Antibody Fv designs against a DUF6471 domain-containing protein from Erythrobacteraceae

Target sequence: MANDEKVWEALAKNTLRAAMMQRGVSYAVLAERLEEIGVRDNEVNLRNKVARGRFTAVFLMQCLKALDAEWIHIPGSLDEATGKQGAQHLAKKSRTPD

Starting heavy (HC) and light (LC) chains, each numbered sequentially: VH: EVKLEESGGGLVQPGGSMKLSCVASGFSVFFGINNWVRQSPEKGLDWVAEIAQQGDNLVTHYAESVKGRFTISRDDSKNSVYLQMNNLRPEDTGIYYCTPMYKFIIYWGQGTLVTVSA VL: DVVMTQTPLSLPVSLGDQASISCRSSQSLSRSGSPERLHWFLQKPGQSPKLLIYKVSNRASGVPERFSGSGSGTDFTLKISRVEAEDLGVYFCSQDLGYELTFGGGTKLEIK

Co-folded model of the target and the binder:
């Protein structure tokens, strides 16, 4: 029951964190970029919200626009709900076509 | 070019109410962190309130001196920010500026004078 | 709740002098990966404030090169290398690290 939700939460978290890592953007810089588009947040709150993996689609879109991301990679496989860390297979980067 | 027009100021008795308006052009208030700041000889520049996005919500913050009496709001269709002021006190007297932050630039209108006196 | 303290309160100068204005914050404004959110405004007589310097050292559009900003942490400085008549007025520093904009008390730049 809770394990199924944790897998999806981990996917959401890891997808957004990978987009940040691919662009070398810290939570402090992400907060600053969000403010450029009128969105209030701060490093601590962003880190906590991303870590939970329960953020809204609106928040995700705001973050992706702040990252100037036109393209995101969604992992092709999910780890079994046994506690495996799946962050390493999110590292396969695909840049936007342009 | 960013332009801001404040209006709605005037003379009001203590305990009265007043609504200030700020109409913006040259950017959308949707993308701003929108503030009111006031200026008086006694207190200098004094932040009043903010309205901004946070996630899929609008959030507001107020200076302690105005909390519970003032309400900031915005209307994206009119590209406007408002400040509803209730239970006004003489210390609320000053020039009120609409001061959006857009792309880290803090813009200032010309201000609208609010005088609270008997 | 960040208090901004400016010195001096009044700065009499002759035209052509160098001027220096200090701004100190009650808390460090240091940020990871970004310049501090410390700004300078000039209010000329009868006008609203206008942005002069943002994020410590960046000149706003149209601001002459004789204006420069520097500093870090809690201590910041605005310098005017050669004061001109159009530079007279009240200078304010401000910070906006949180949601609350707080301002220094102002420094009046005036002719001796």

All structures and outcomes described here are computed predictions, plausible but untested by experiment.

Candidate 1. With HC Q54N + LC G33D applied, predicted binding was enhanced. In CDR-H2, Q54 had only grazed the target, whereas the shorter N54 hydrogen-bonded to target D41, K49 and the R40 backbone. In CDR-L1, D33 added a hydrogen bond to target S26. Either could explain the gain, and both were carried forward.

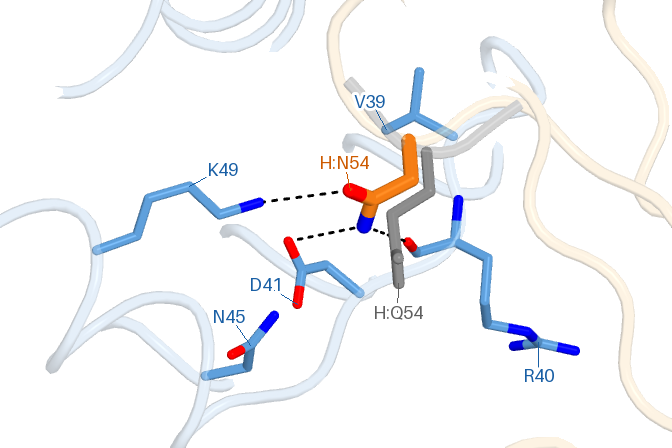
HC Q54N near target R40, D41 and K49, with the old side chain gray, the new one orange and target residues blue. In every panel, a dashed line is a polar contact in that particular model; the text goes by what most predictions agree on, which may be fewer bonds.

Candidate 2. HC G55N + HC F104P + LC G98Y + LC Y99L gave a likely poorer binder than the incumbent. N55 added a hydrogen bond to target K49, but P104 gave up the phenylalanine's packing against target E32 and E36, and neither new CDR-L3 residue held a contact. No single cause could be assigned.

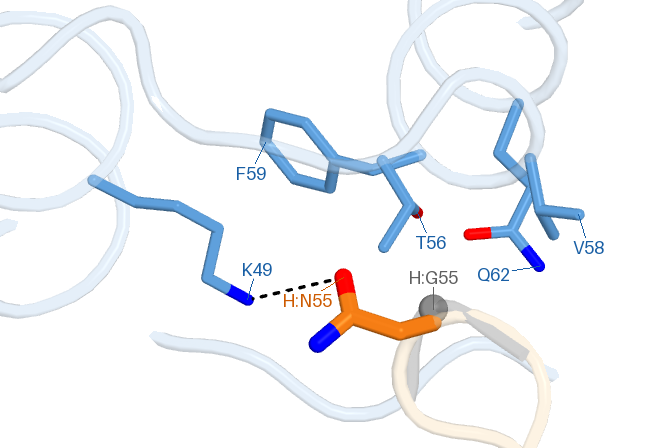
HC G55N near target K49, F59 and Q62.

Candidate 3. In the HC I33L + HC N54Q variant, modelled recognition of the target was far poorer. L33 in CDR-H1 packed against target E35 and G38 instead of G38 and R40. Restoring Q54 removed the hydrogen bonds to target R40, D41 and K49, suggesting that its extra methylene misplaced the amide.

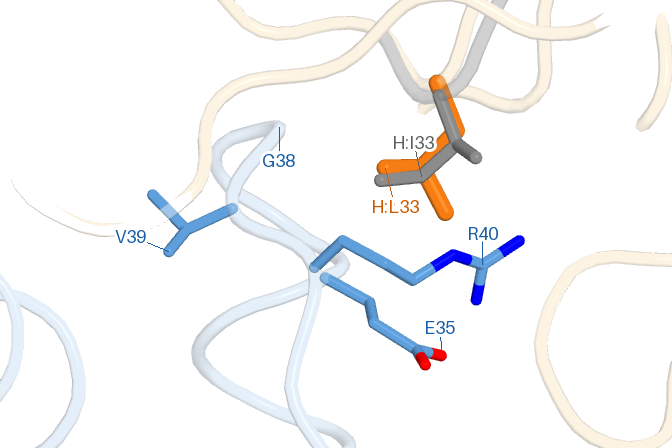
HC I33L near target E35, G38 and R40.

Candidate 4. With HC G55L + HC K103A applied, predicted binding fell sharply, and no reliable pose emerged. G55 had bonded to target Q62 through its backbone, while K103 in CDR-H3 had only brushed target E36. Leucine may have crowded CDR-H2, but there were no dependable contacts to confirm this.

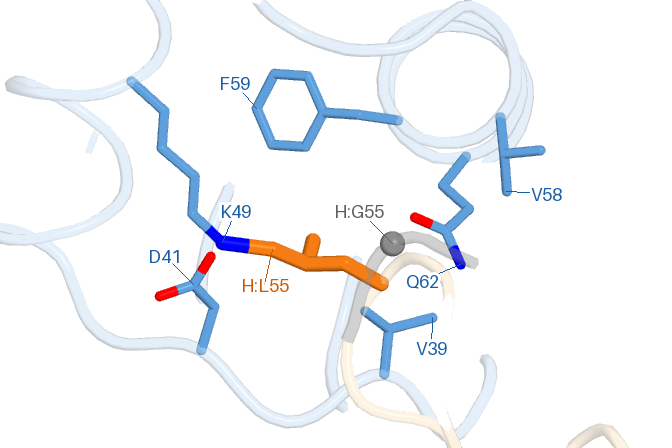
HC G55L near target K49, V58, F59 and Q62.

Candidate 5. HC G32Q + LC R37K produced a likely weaker binder. Q32, like the glycine, hardly met target G38. K37 in CDR-L1 kept the salt bridge to target E35, and LC D96 now paired with target R40 while lying near the like-charged E35. These contacts did not clearly explain the decline.

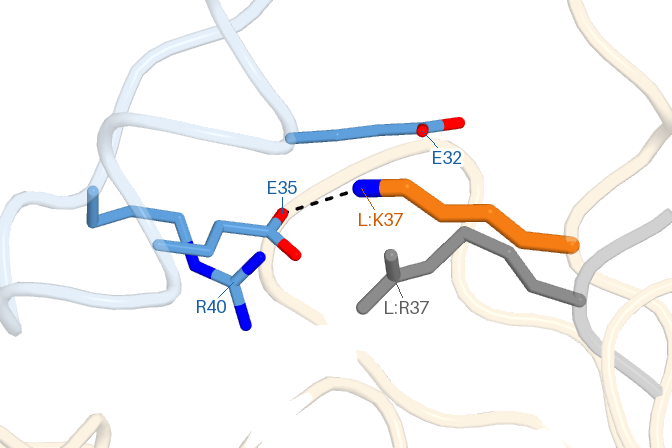
LC R37K near target E32, E35 and R40.

Candidate 6. In the HC G32A + HC F104G variant, predicted recognition improved. A32 stayed marginal to target G38, and G104 shed the aromatic packing against target E32 and E36. Elsewhere, LC Y99 settled against target R40, and LC R37 no longer lay close to that like charge. Removing a ring from an acidic surface may have let the loops seat better. Both changes were retained.

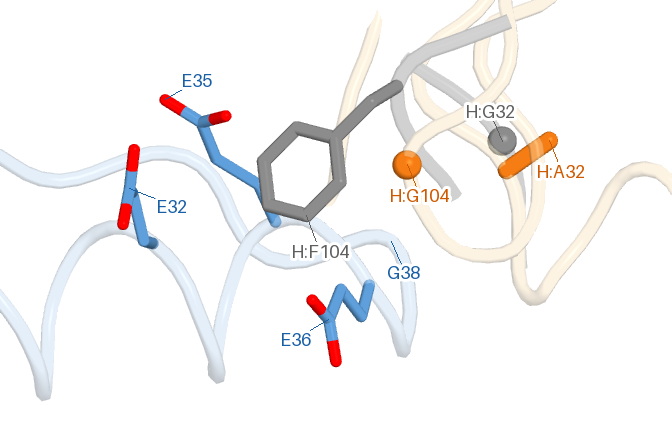
HC F104G and HC G32A near target E32, E36 and G38.

Candidate 7. With HC N54L + LC D33S applied, binding was presumably reduced. L54 rested against target D41 but, lacking an amide, could not replace the asparagine's hydrogen bonds. S33 lost the bond to target S26, and LC R37 lost its salt bridge to target E32.

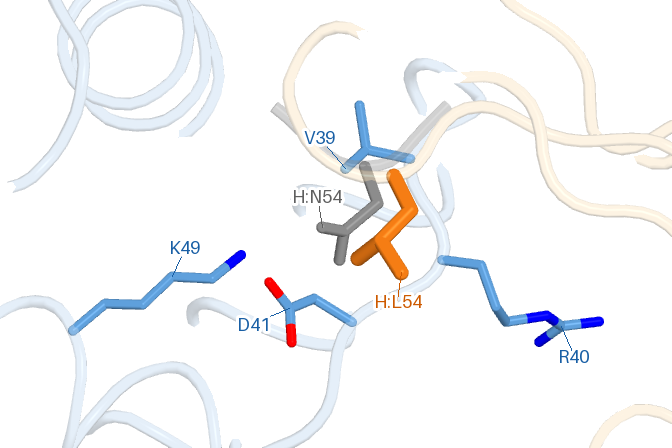
HC N54L near target R40, D41 and K49.

Candidate 8. LC R31L + LC D33T left the binder likely on par with the incumbent, which stayed in place. L31 gave up a salt bridge to target E32, and T33 lost the hydrogen bond to target S26. Both contacts therefore looked dispensable, pointing to HC N54 as the more important residue in candidates 1 and 7.

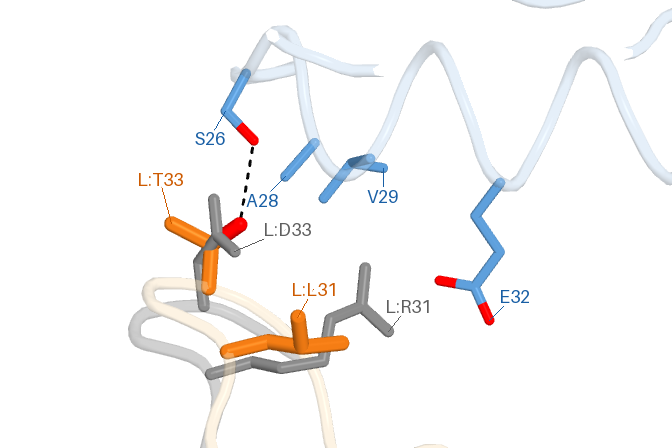
LC D33T and LC R31L near target S26, V29 and E32.

Candidate 9. In the HC F31S + HC E50R + HC D56G + LC Y99F variant, computed recognition was much poorer. S31 kept the backbone bond to target G38 but no longer packed against I37. G56 and F99 largely withdrew from target V58 and R40, respectively. R50 in CDR-H2 replaced a salt bridge to target R40 with a like charge, a plausible contributor among several losses.

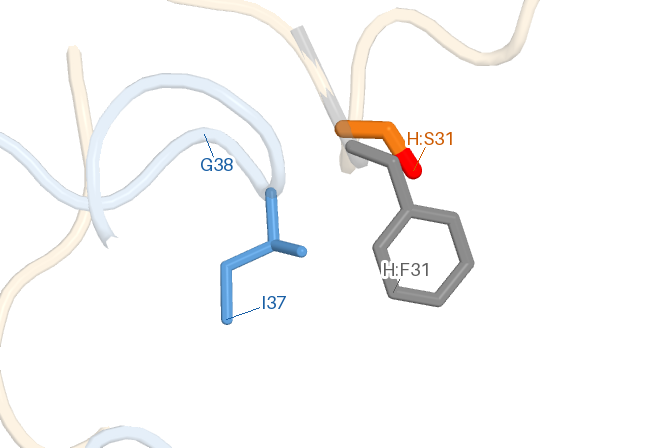
HC F31S near target I37 and G38.

Candidate 10. With HC N34M + LC S34V applied, predicted binding was maintained, and the incumbent stood. HC position 34 held no lasting contact either way. LC V34 exchanged serine's hydrogen bond to target E32 for packing against A28, V29 and E32, so this helical patch appeared to accept a small hydrophobic group.

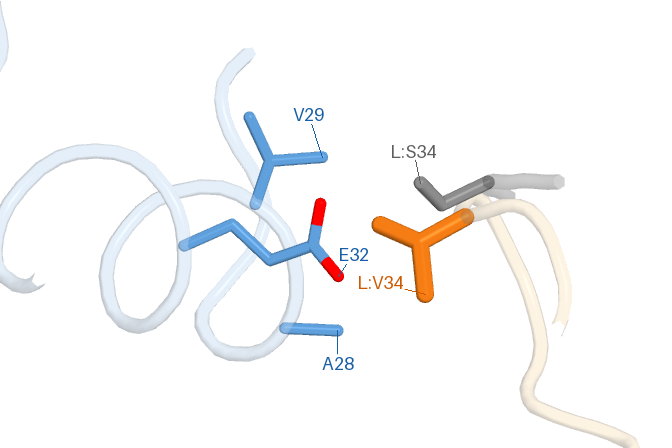
LC S34V near target A28, V29 and E32.

Candidate 11. HC F31Y + HC A32L + LC R37Y + LC K55R made a likely far poorer binder. Y31 lost its packing on target I37 and backbone bond to G38, while L32 remained peripheral. Y37 traded salt bridges to target E32 and E35 for packing and a hydrogen bond at E36. R55 in CDR-L2, though still basic, lost the bridge to target E32. A new bridge from LC R31 to target E35 apparently did not compensate.

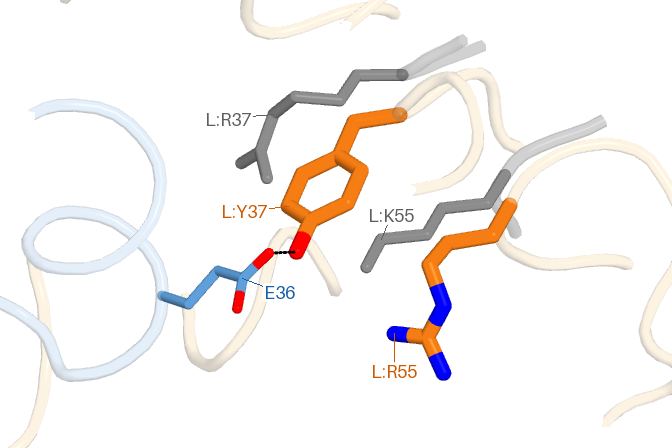
LC R37Y and LC K55R with target E36, the old binder laid onto the new pose.

Candidate 12. In the HC F30Y + HC E50P + HC G55E + LC D33R variant, predicted recognition dropped steeply, and the model found no trustworthy pose. P50 removed the charge that had paired with target R40, and E55 added bulk where glycine had met target Q62. Both were plausible liabilities, but the contribution of each change remained unknown.

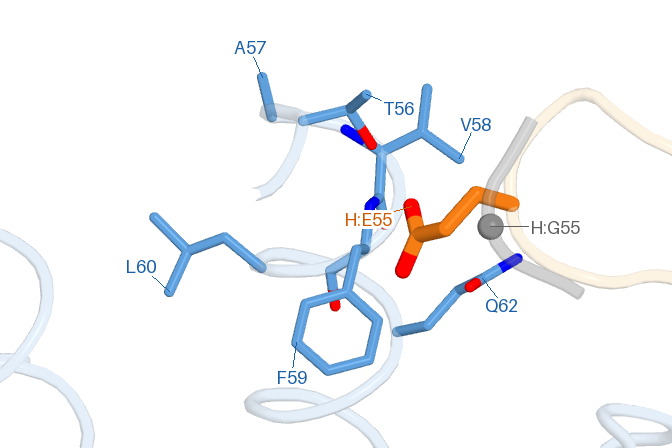
HC G55E near target V58, F59 and Q62, the variant laid onto the earlier design's pose.

Candidate 13. With HC E50M + LC Y99T applied, modelled binding was reduced. Neutral M50 could not form the salt bridge to target R40, and T99 lost the tyrosine's packing against the same residue. LC G98 gained a backbone hydrogen bond there, but target R40 seemed better served by an acidic partner.

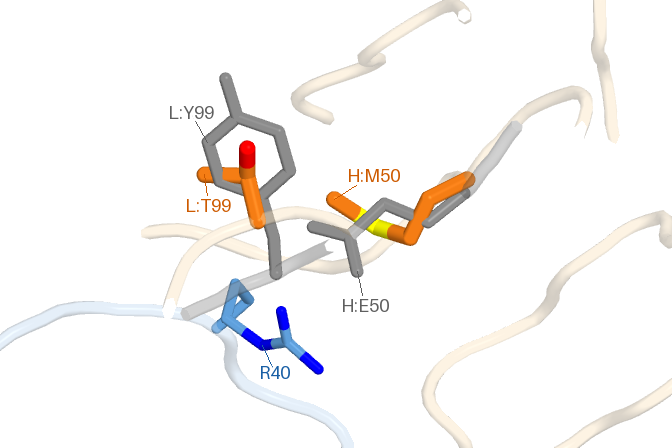
HC E50M and LC Y99T near target R40.

Candidate 14. LC R31L + LC R37Q yielded a likely much weaker binder. L31 again lost its bridge to target E32, and neutral Q37 lost those to E32 and E35. Since R31L had been tolerated in candidate 8, R37Q was the probable cause, although removing both positive charges beside this acidic helix may have compounded the effect.

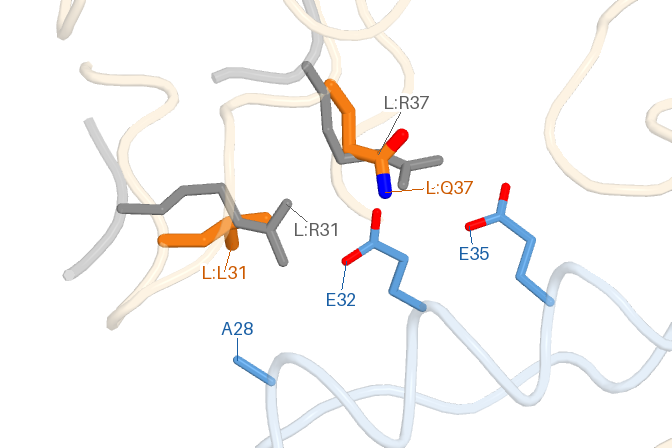
LC R37Q and LC R31L near target E32 and E35.

Candidate 15. In the HC G55D + HC G104Q + LC R31M + LC R37K variant, predicted recognition was poorer. D55 gained a salt bridge to target K49 and a hydrogen bond to T56, and Q104 bonded to target E36. However, HC N54 lost its own bond to target K49, M31 merely packed against target E32, and K37 bridged only to E35 while lying near R40. The new contacts may thus have come at the expense of better ones.

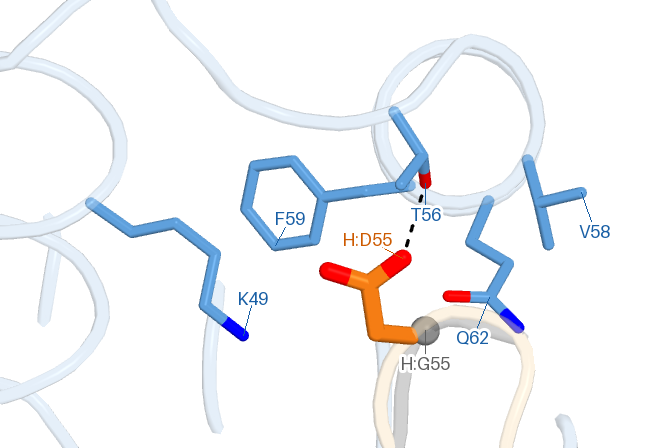
HC G55D near target K49, T56 and Q62.

Candidate 16. With HC N54T + HC G55K + LC S34R + LC Y99L applied, binding was presumably greatly reduced. T54 replaced the asparagine's hydrogen bonds with a backbone bond to target Q62, while K55 lost that Q62 bond and lay against target K49 and F59. R34 formed a salt bridge to target E32, and L99 still packed against target R40. Disruption of CDR-H2 seemed the likeliest explanation.

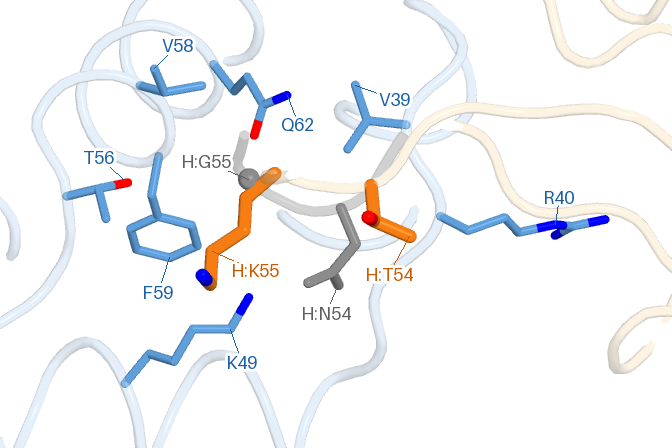
HC N54T and HC G55K near target R40, K49, F59 and Q62.

Candidate 17. HC V29I + HC D56P + HC M101K + LC S34V gave a likely better binder, and all were kept. P56 extended the packing from target V58 to T56 and may have stiffened CDR-H2. V34 again covered target A28, V29 and E32. I29 made no steady contact, and K101 barely reached target E35, though its charge suited that acidic region. S34V had brought no gain in candidate 10, so the HC changes probably mattered, but none was isolated.

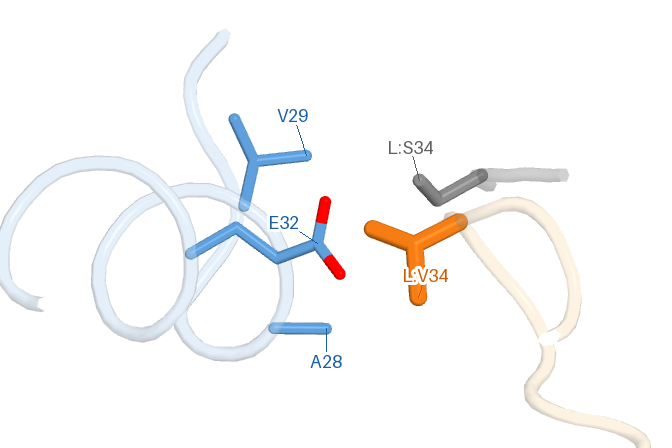
LC S34V near target A28, V29 and E32.

Candidate 17 was the best design overall, with a confidently modelled interface and predicted binding far better than that of the start. It carried HC V29I + G32A + Q54N + D56P + M101K + F104G and LC G33D + S34V.

Final sequences: VH: EVKLEESGGGLVQPGGSMKLSCVASGFSIFFAINNWVRQSPEKGLDWVAEIAQNGPNLVTHYAESVKGRFTISRDDSKNSVYLQMNNLRPEDTGIYYCTPKYKGIIYWGQGTLVTVSA VL: DVVMTQTPLSLPVSLGDQASISCRSSQSLSRSDVPERLHWFLQKPGQSPKLLIYKVSNRASGVPERFSGSGSGTDFTLKISRVEAEDLGVYFCSQDLGYELTFGGGTKLEIK

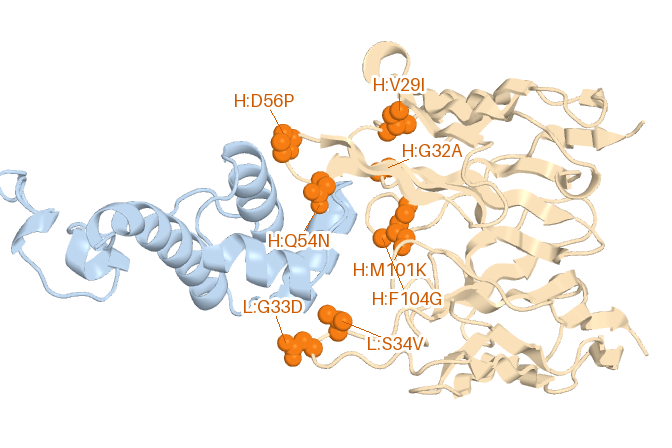
The final complex, with the target pale blue, the binder pale orange and side chains that differ from the start as orange spheres.

The predictions favored a binder that gripped the target's G38 to D41 loop with the heavy chain. HC F31 and Q53 supplied backbone hydrogen bonds, F31 also covered target I37, and HC I33 and V59 packed against target R40. The preferred side chains included an acid at HC 50 for target R40 and a short amide at HC 54 for target D41, K49 and the R40 backbone.

On the target's acidic helix, the predictions favored positive charge, with LC R37 pairing with E32 and E35, and LC K55 with E32. Compact nonpolar residues suited the flanks: valine at LC 34 against target A28 and V29, and proline at HC 56 against target T56 and V58. Glycine fared best at HC 55 and HC 104.

The changes to avoid, mostly inferred from combinations, were removing the charge at HC 50, replacing HC F31, HC N54 or LC R37, and adding a side chain at HC 55, even one that made attractive new contacts.